# Mutating a minibinder against EspG

The target was the ESX secretion-associated protein EspG from Amycolatopsis.

Target sequence: MPNDNGSLVLSALEFEMLWEAERLPRRHVALDVPSPGTTHTERAALIEEAWESLRARGLARGHQASGELVDMLNLFAHPRLAIDVWVWTDREIKGQAVSVGNQALLGVIDAGQVWLIPARESSLAEAAVSVAGDLGPGVGQSISIPHDVLVQADAAARGEAKALVTALEDLDVPLWQAQEVAGMLLGQEARGQFGAERAGRDGRPRRADGVVAFYDTDAGRYLFQVARNRDGRDWATITPADNQLLATRIREVADF

Starting binder sequence: RRRRRRRRRDRNRGGFFFLFLLFNFFRMAYQAYRELDRRRDGSERRRRIRSIKRILRVAIAILEEAGADPEADSARRLLDRL

Structure prediction before any mutation:
């Protein structure tokens, strides 16, 4: 079986129940799941069903999760490095790639199910990017413009590509750059973002200043990123990107 | 099935030029998560949460106007937890 290498699937209730049973601290928002059950009796019945399901799969004994499952949950509770991922298509897919030393996991929340997938510490960014799926780079070239200029022009354009070109030109962006930016922004179908955090000296998470964003069009995948230049100003970069470029930029953001 | 295809086109109708909003969504989500986890005096925590809620409400309205319903749903779920 191709996926028999330590991957686990949990229901939202199983995941929440296990988290509470192990008395783990509040987890990253990317791992939030809905909580079923509207009455005490309904919730108690669902919880016992969840324990029975875990027992049937060899993941629990009584009301105690297996040591292996507890270890997995603790990686998400106390990571040394965590890359959170959010993907929006017609639905939300989110999660975290986490590591402690050479131990690594990818947790994915999709359609009310929680996937716990083995990962390698040396390719943690690639694990996070895998949530976005495969797509090749789009058409165009790398363009960087001041972030505040892009924001102002976008607001003025109100979703119209020709208006975006005009608004950018009115803000002194050369016509050829304005046309490239508008062309690369057309027809977005999927969007996503990656962030990073590391355990600090006091044990509290420290979040990286930047994020890596992507979006997909009929033409392919693009990267969007904002970074402070040496001029002290924030600049937005839009560029065609494959998954390797996304992973490279995520590693750079995570190296703080 | 034609209705599903029409819905997908409507999702994209607003143009998706709100990239700065997506960029800031992670920042707001992380801040909200940290404020819910903090052991702090009540006034500073309450002030920060009110600020995050205000930004989330604006983001939700913009995302809904643009037809970015899954993104708006993500922001709404975060708002509900605050």
């Amino acid at each position: 079986m191709p996926n028999d290498n330590g991957s686990l699937v949990l229901s939202a209730l199983e995941f929440e129940m296990l988290w509470e049973a192990e008395r783990l601290p509040r987890r990253h928002v990317a791992l939030d799941v809905p909580s079923p059950g509207t009455t005490h009796t309904e919730r108690a019945a669902l919880i016992e069903e969840a324990w029975e399901s875990l027992r049937a799969r060899g993941l629990a004994r009584g009301h105690q999760a297996s040591g292996e499952l507890v270890d997995m949950l603790n990686l998400f509770a106390h990571p040394r490095l965590a890359i959170d991922v959010w993907v929006w298509t017609d639905r939300e897919i989110k999660g975290q790639a986490v590591s402690v030393g050479n131990q690594a996991l990818l947790g994915v929340i999709d359609a009310g199910q929680v996937w716990l997938i083995p990962a390698r510490e040396s390719s943690l960014a690639e694990a996070a990017v895998s949530v976005a799926g495969d797509l090749g780079p789009g058409v165009g070239q790398s363009i960087s413009i001041p972030h505040d200029v892009l924001v102002q022009a976008d607001a003025a354009a109100r979703g119209e590509a020709k208006a975006l070109v005009t608004a950018l030109e009115d803000l002194d962006v050369p016509l050829w750059q304005a046309q490239e930016v508008a062309g690369m922004l057309l027809g977005q179908e999927a969007r996503g973002q990656f962030g990073a955090e590391r355990a600090g000296r006091d044990g509290r998470p420290r979040r990286a200043d930047g994020v890596v964003a992507f979006y997909d069009t009929d033409a392919g995948r693009y990267l969007f990123q904002v970074a402070r230049n040496r001029d002290g100003r924030d600049w937005a970069t839009i560029t065609p990107a494959d998954n390797q470029l996304l992973a490279t930029r995520i590693r750079e953001v995570a190296d703080f | 099935r034609r209705r599903r295809r029409r819905r997908r086109r409507d999702r994209n109708r607003g143009g998706f030029f709100f990239l700065f909003l997506l960029f800031n969504f992670f920042r707001m989500a992380y801040q909200a998560y940290r404020e819910l986890d903090r052991r702090r005096d009540g006034s500073e925590r309450r002030r920060r949460i009110r600020s995050i809620k205000r930004i989330l409400r604006v983001a939700i309205a913009i995302l809904e106007e643009a037809g970015a319903d899954p993104e708006a749903d993500s922001a709404r779920r975060l708002l509900d937890r605050l």

All structures and binding effects described here came from computation rather than measurement.

## F16L, L22E, R34P and A68Y

For this binder, F16L, L22E, R34P and A68Y together were predicted to hinder binding. In binder helix 1, Phe16 had packed on target Gln188, whereas Leu16 only grazed target Asp154 in a shifted pose. Binder Leu22 had packed on target Trp88 and Arg191, but glutamate held no steady contact. Neither did Pro34 or the loop residue Tyr68 of the binder. Losing a hydrophobic contact and putting proline in a helix were both plausible costs. The starting design remained the current lead.

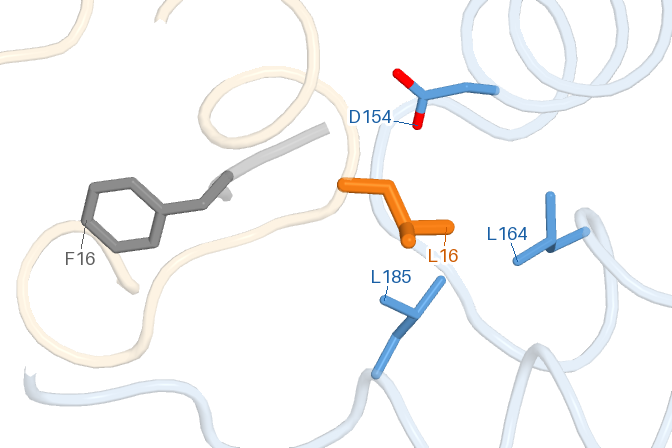
F16L near target Asp154, Leu164 and Leu185, with the old binder overlaid on the new pose, the old side chain gray, the new one orange and target residues blue. These views use one predicted model apiece and draw its polar contacts as dashes; some don't hold up in repeat predictions, and the text doesn't count them.

## F17G, L36F and L78Q

After F17G, L36F and L78Q, predicted affinity for the target was far lower. The mutant had no reliable pose and was dropped. In the binder, Phe17 had rested on target Asp154, Gly159 and Leu164, Leu36 on target Arg26, and Leu78 lightly on target Val29. Glycine removed an aromatic ring and may have loosened helix 1, although its effect was not isolated.

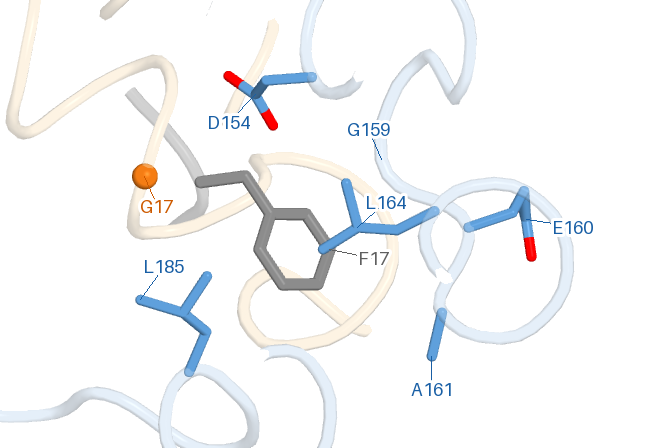
F17G beside target Asp154, Gly159 and Leu164.

## A29Y, R34Y, D73R and S74T

A29Y, R34Y, D73R and S74T moved predicted binding upward. As the pose shifted, binder Tyr29 reached target Val29, which alanine had not steadily touched. Binder Arg34 had only brushed target Pro205, but Tyr34 hydrogen-bonded to target Glu197 and packed on it and Arg207.

In binder helix 3, Thr74 kept serine's hydrogen bonds to target Trp88 and Glu92 and added packing on Trp86. Threonine offers the same hydroxyl plus a methyl group, which probably suited this aromatic surface. Binder Arg73 merely grazed target Asp90. The mutant became the current lead, with the credit shared among its mutations.

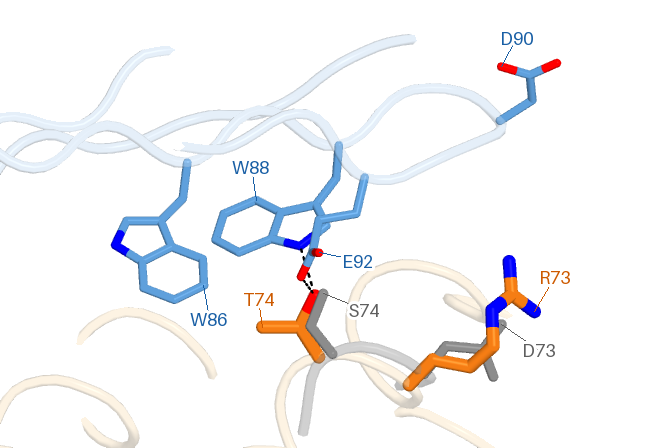
S74T and D73R with target Trp86, Trp88, Asp90 and Glu92.

## F20L, R39Y, T74F and R81K

The combination of F20L, R39Y, T74F and R81K was predicted to hinder binding severely. No dependable pose emerged, and the current lead stood. Binder Phe20 had packed on target Leu150, Val151, Asp154 and Phe224, a largely hydrophobic patch that leucine might fill less well. T74F replaced a hydrogen-bonding hydroxyl with a bulky ring. R81K altered the binder's salt-bridge partner for target Asp32, while binder Arg39 had no steady contact to lose.

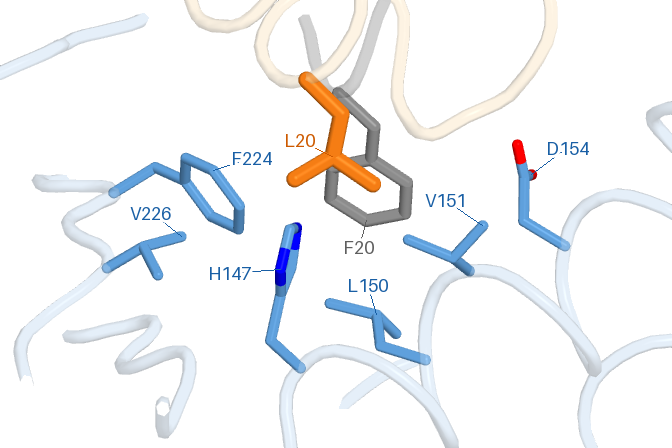
F20L among target Leu150, Val151, Asp154 and Phe224.

## D10Y, F23T and E71S

With D10Y, F23T and E71S, computed affinity fell sharply. This mutant also lacked a credible pose and was discarded. Binder Phe23 had covered target Val211, Phe224 and Val226, a nonpolar surface probably ill served by small, polar threonine. Binder Glu71 had packed on target Trp88 and formed a salt bridge with Arg191, which serine could not reproduce. Asp10, in a binder loop, had made no steady contact.

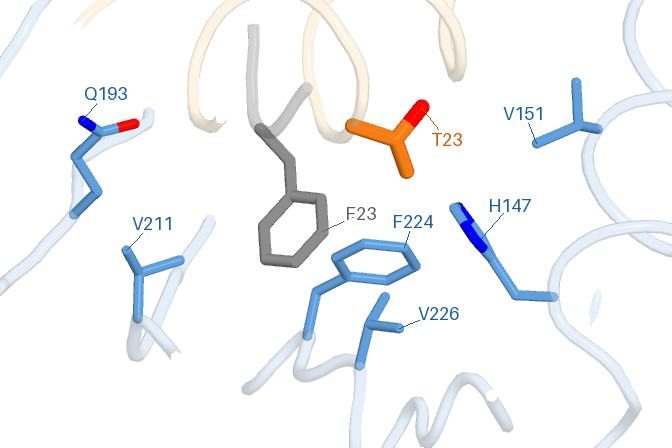
F23T near target Val211, Phe224 and Val226.

## Y30K and R38E

For Y30K and R38E, the direction of predicted binding was downward. Binder Tyr30 had packed on target His28 and Arg207. Lysine kept only the Arg207 contact, bringing like charges together. Binder Glu38 gained no steady partner, although Arg38 had brushed target Arg204. The pose shifted, and binder Phe17, Phe23 and Phe26 each lost some packing, suggesting effects well beyond the mutated sites. Neither mutation was kept.

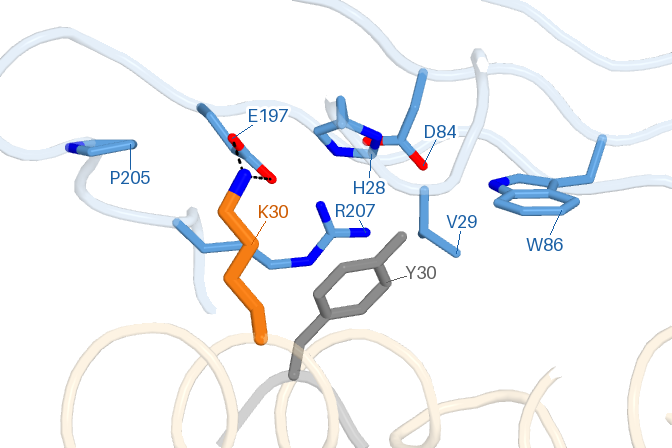
Y30K with target His28, Glu197 and Arg207.

## F18M and Y30A

Together, F18M and Y30A were expected to hinder binding. Binder Phe18 had packed on target Arg191, but methionine found no steady contact, and binder Ala30 scarcely reached target Arg207. In the shifted pose, binder Phe20 lost target Leu150 and Asp154, and binder Leu22 lost target Trp88. Both replacements of Tyr30 had accompanied a decline, hinting that its ring helped seat helix 1, though neither came alone. The current lead was retained.

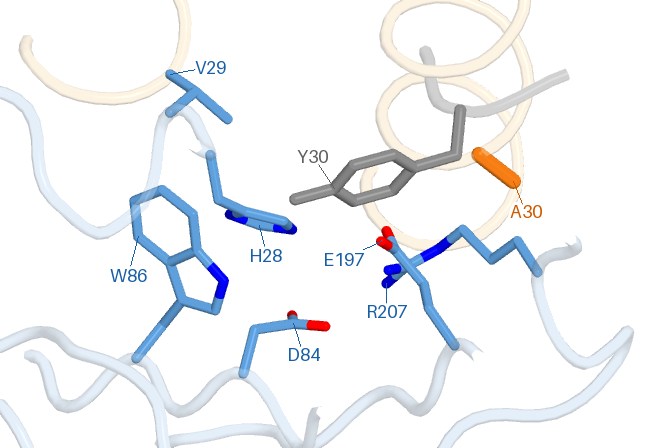
Y30A with target His28 and Arg207.

## N24A, R27K, P70E and R77M

After N24A, R27K, P70E and R77M, modelled affinity was lower. Pro70, in binder helix 3, had packed on target Trp88, Asp90 and Arg91, while glutamate retained only Arg91. Binder Met77 packed on target Trp86 but gave up arginine's salt bridge to Glu92. The new nonpolar contact apparently did not repay these losses, even with a like-charge approach to target Lys94 removed. Binder positions 24 and 27 had marginal contacts at most. The mutant was set aside.

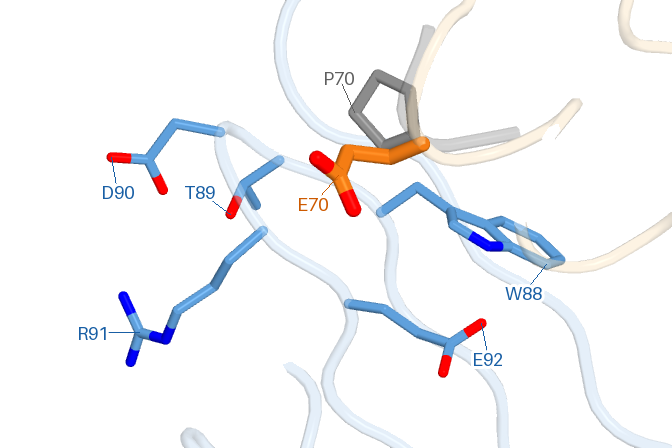
P70E beside target Trp88, Asp90 and Arg91.

## F17P, R27E, T74A and R81F

F17P, R27E, T74A and R81F sent predicted binding steeply downward. No trustworthy pose remained, and none was kept. Binder Phe17 had packed on target Asp154 and hydrogen-bonded to it through the backbone, and proline has no amide hydrogen to donate. Binder Ala74 lacked the hydroxyl for target Trp88 and Glu92, and binder Phe81 lacked the charge for target Asp32. Any of these could have mattered. Binder Arg27 had held no steady contact.

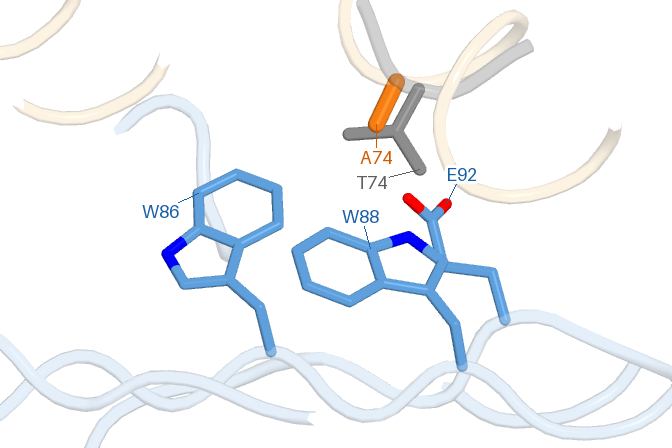
T74A with target Trp86, Trp88 and Glu92.

## N12R, F16L and F18I

In this binder, N12R, F16L and F18I were predicted to help binding. Binder Phe16 had packed only on target Leu185, whereas Leu16, in a shifted pose, also reached Leu150, Asp154 and Phe224. Binder Ile18 preserved the packing on target Arg191, and the binder's loop residue Arg12 made no steady contact. Binder Phe17 and Phe23 lost some packing.

F16L had also appeared in the first mutant, where leucine made little contact, so its fit probably depended on the surrounding mutations and the pose. This mutant became the current lead.

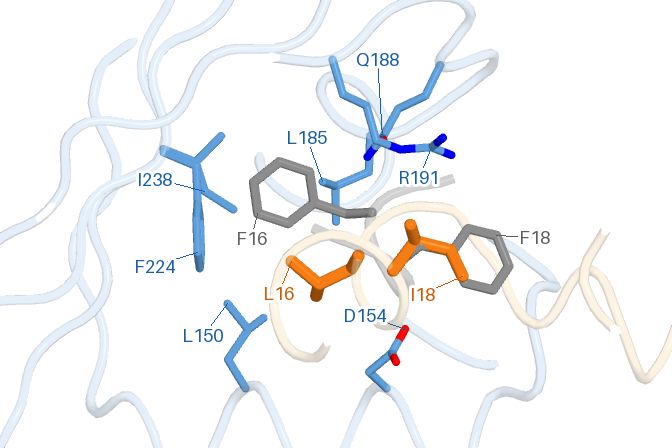
F16L and F18I with target Leu150, Asp154, Leu185, Arg191 and Phe224.

## D10E, L19K, F20Y and E71Q

Following D10E, L19K, F20Y and E71Q, predicted affinity was much lower. Binder Leu19 had packed on target Arg191, Tyr215 and Phe224, but lysine kept only Tyr215. Binder Tyr20 held target Leu150 and Phe224 while losing His147, Val151 and Asp154. Adding a charge and a hydroxyl to this hydrophobic face was probably costly. Binder Gln71 still packed on target Trp88 but lost the Arg191 salt bridge, and binder position 10 stayed out of contact. The current lead was unchanged.

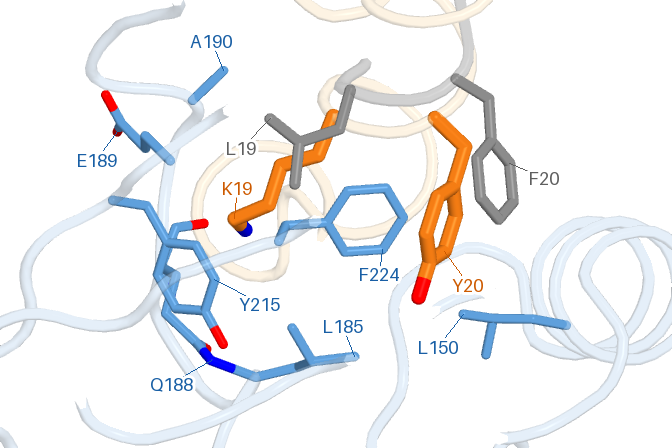
F20Y and L19K near target Leu150, Tyr215 and Phe224.

## I18W and L22I

I18W and L22I pushed computed binding far downward. Binder Trp18 kept the contact with target Arg191, added packing on Gln188 and Tyr215, and hydrogen-bonded to Gln188. Binder Ile22 packed on target Trp88, as leucine had. Although binder Leu16, Leu19 and Pro70 each lost some packing, the contacts did not explain so large a decline. The mutant was dropped.

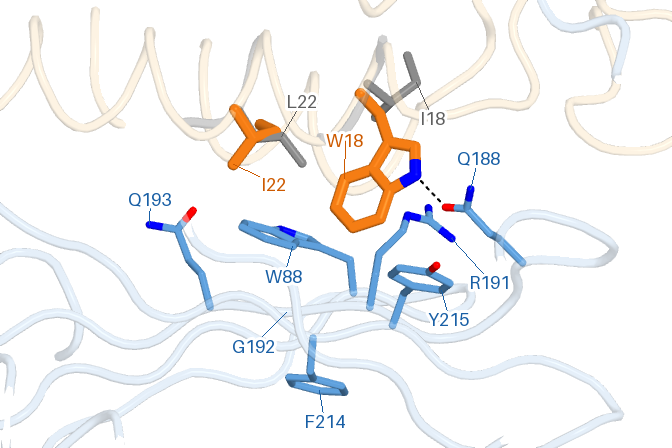
I18W and L22I with target Trp88, Gln188, Arg191 and Tyr215.

## L22V and Y29H

The pair L22V and Y29H was predicted to hinder binding greatly. The shorter binder Val22 lost target Trp88 and only skimmed Arg191 and Gln193. At binder position 29, histidine packed on target Trp86, where tyrosine had used Val29. The pose shifted, and binder Leu16 lost target Leu150 and Asp154. Reduced reach at position 22 may have unsettled helix 1. Neither mutation was carried forward.

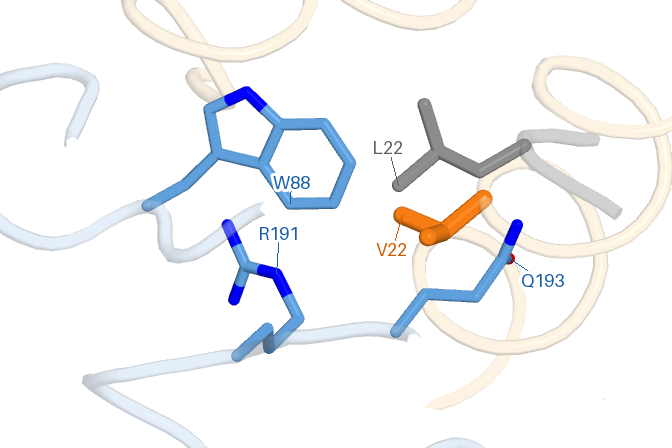
L22V near target Trp88, Arg191 and Gln193.

## D10E, L16F, Y34T and T74I

After D10E, L16F, Y34T and T74I, expected affinity was far lower. The mutant had no convincing pose and was discarded. L16F reversed a mutation that had packed well in the current lead, and Y34T removed the ring that lay on target Pro205 and Arg207 and carried a hydroxyl to Glu197. Binder Asp10 had no steady partner. Binder Ile74 kept threonine's branching without its hydroxyl. Every mutant lacking that hydroxyl had lost its pose, though always alongside other mutations.

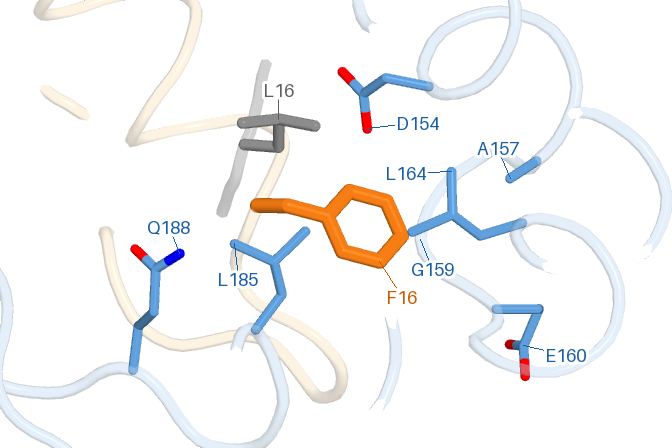
L16F with target Asp154, Leu164 and Leu185.

## L22A and L78W

With L22A and L78W, predicted binding went sharply downward. Binder Ala22 lost target Trp88 and hardly reached Gln193. In binder helix 3, Trp78 packed on target Trp86, leaving the Val29 contact that leucine had made. Binder Phe20 and Tyr34 also lost packing. Glutamate, isoleucine, valine and alanine at position 22 had all accompanied declines, suggesting that leucine's shape mattered as well as its hydrophobicity. The current lead stood.

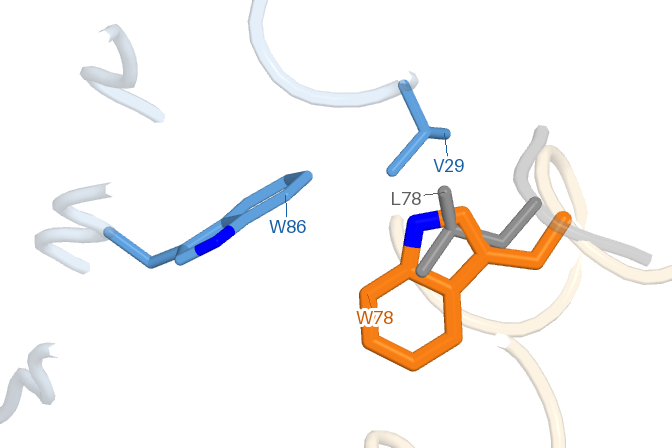
L78W with target Val29 and Trp86.

## R13K and F23L

For this binder, R13K and F23L were predicted to help binding. Binder Phe23 had packed on target Val211, and leucine reached both Val211 and Phe224. Unlike the threonine tried earlier, it remained nonpolar and fairly large, which probably suited this patch. In the binder loop, Lys13 lost arginine's faint contact with target Arg158 and Gly159. Binder Leu22 gained target Arg191, while binder Leu19 lost Arg191 and Tyr215. Both mutations were kept in the current lead.

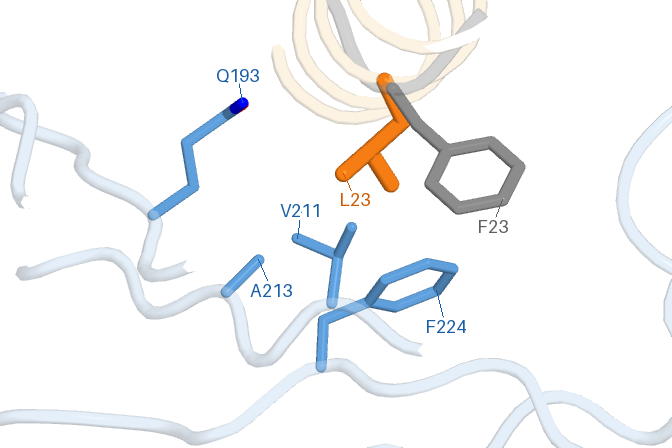
F23L with target Val211, Ala213 and Phe224.

## The final design and what EspG favored

The last mutant was the best overall, with a confidently modelled interface and far better predicted binding than the start. It carried N12R, R13K, F16L, F18I, F23L, A29Y, R34Y, D73R and S74T.

Final binder sequence: RRRRRRRRRDRRKGGLFILFLLLNFFRMYYQAYYELDRRRDGSERRRRIRSIKRILRVAIAILEEAGADPEARTARRLLDRL

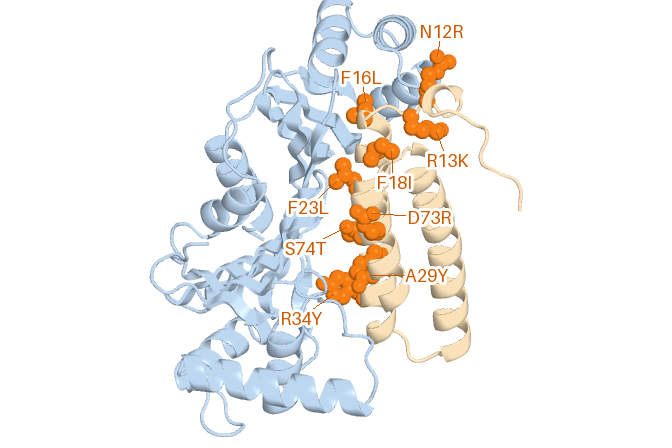
The final complex, with the target pale blue, the binder pale orange and side chains that differ from the start as orange spheres.

Because mutations came in groups, preferences at single positions remained inferences. The predictions favored a hydrophobic face on binder helix 1, with Leu16, Leu19, Phe20 and Leu23 covering target Leu150, Val151, Leu185, Val211 and Phe224. Binder Ile18, Leu22 and Phe26 continued that face across target Arg191, Trp88 and Trp86. Farther along, tyrosines were favored at binder positions 29, 30 and 34, meeting target Val29, His28, Glu197 and Arg207.

In binder helix 3, the predictions favored Pro70 against target Trp88, a small hydroxyl-bearing residue at position 74, and Leu78 against target Val29. Binder Glu71, Arg77 and Arg81 supplied complementary charges for target Arg191, Glu92 and Asp32.

The predictions disfavored mutants that put polar groups on the hydrophobic face, placed glycine or proline in helix 1, replaced Leu22 or Tyr30, or removed the hydroxyl at position 74 or the salt bridges of helix 3.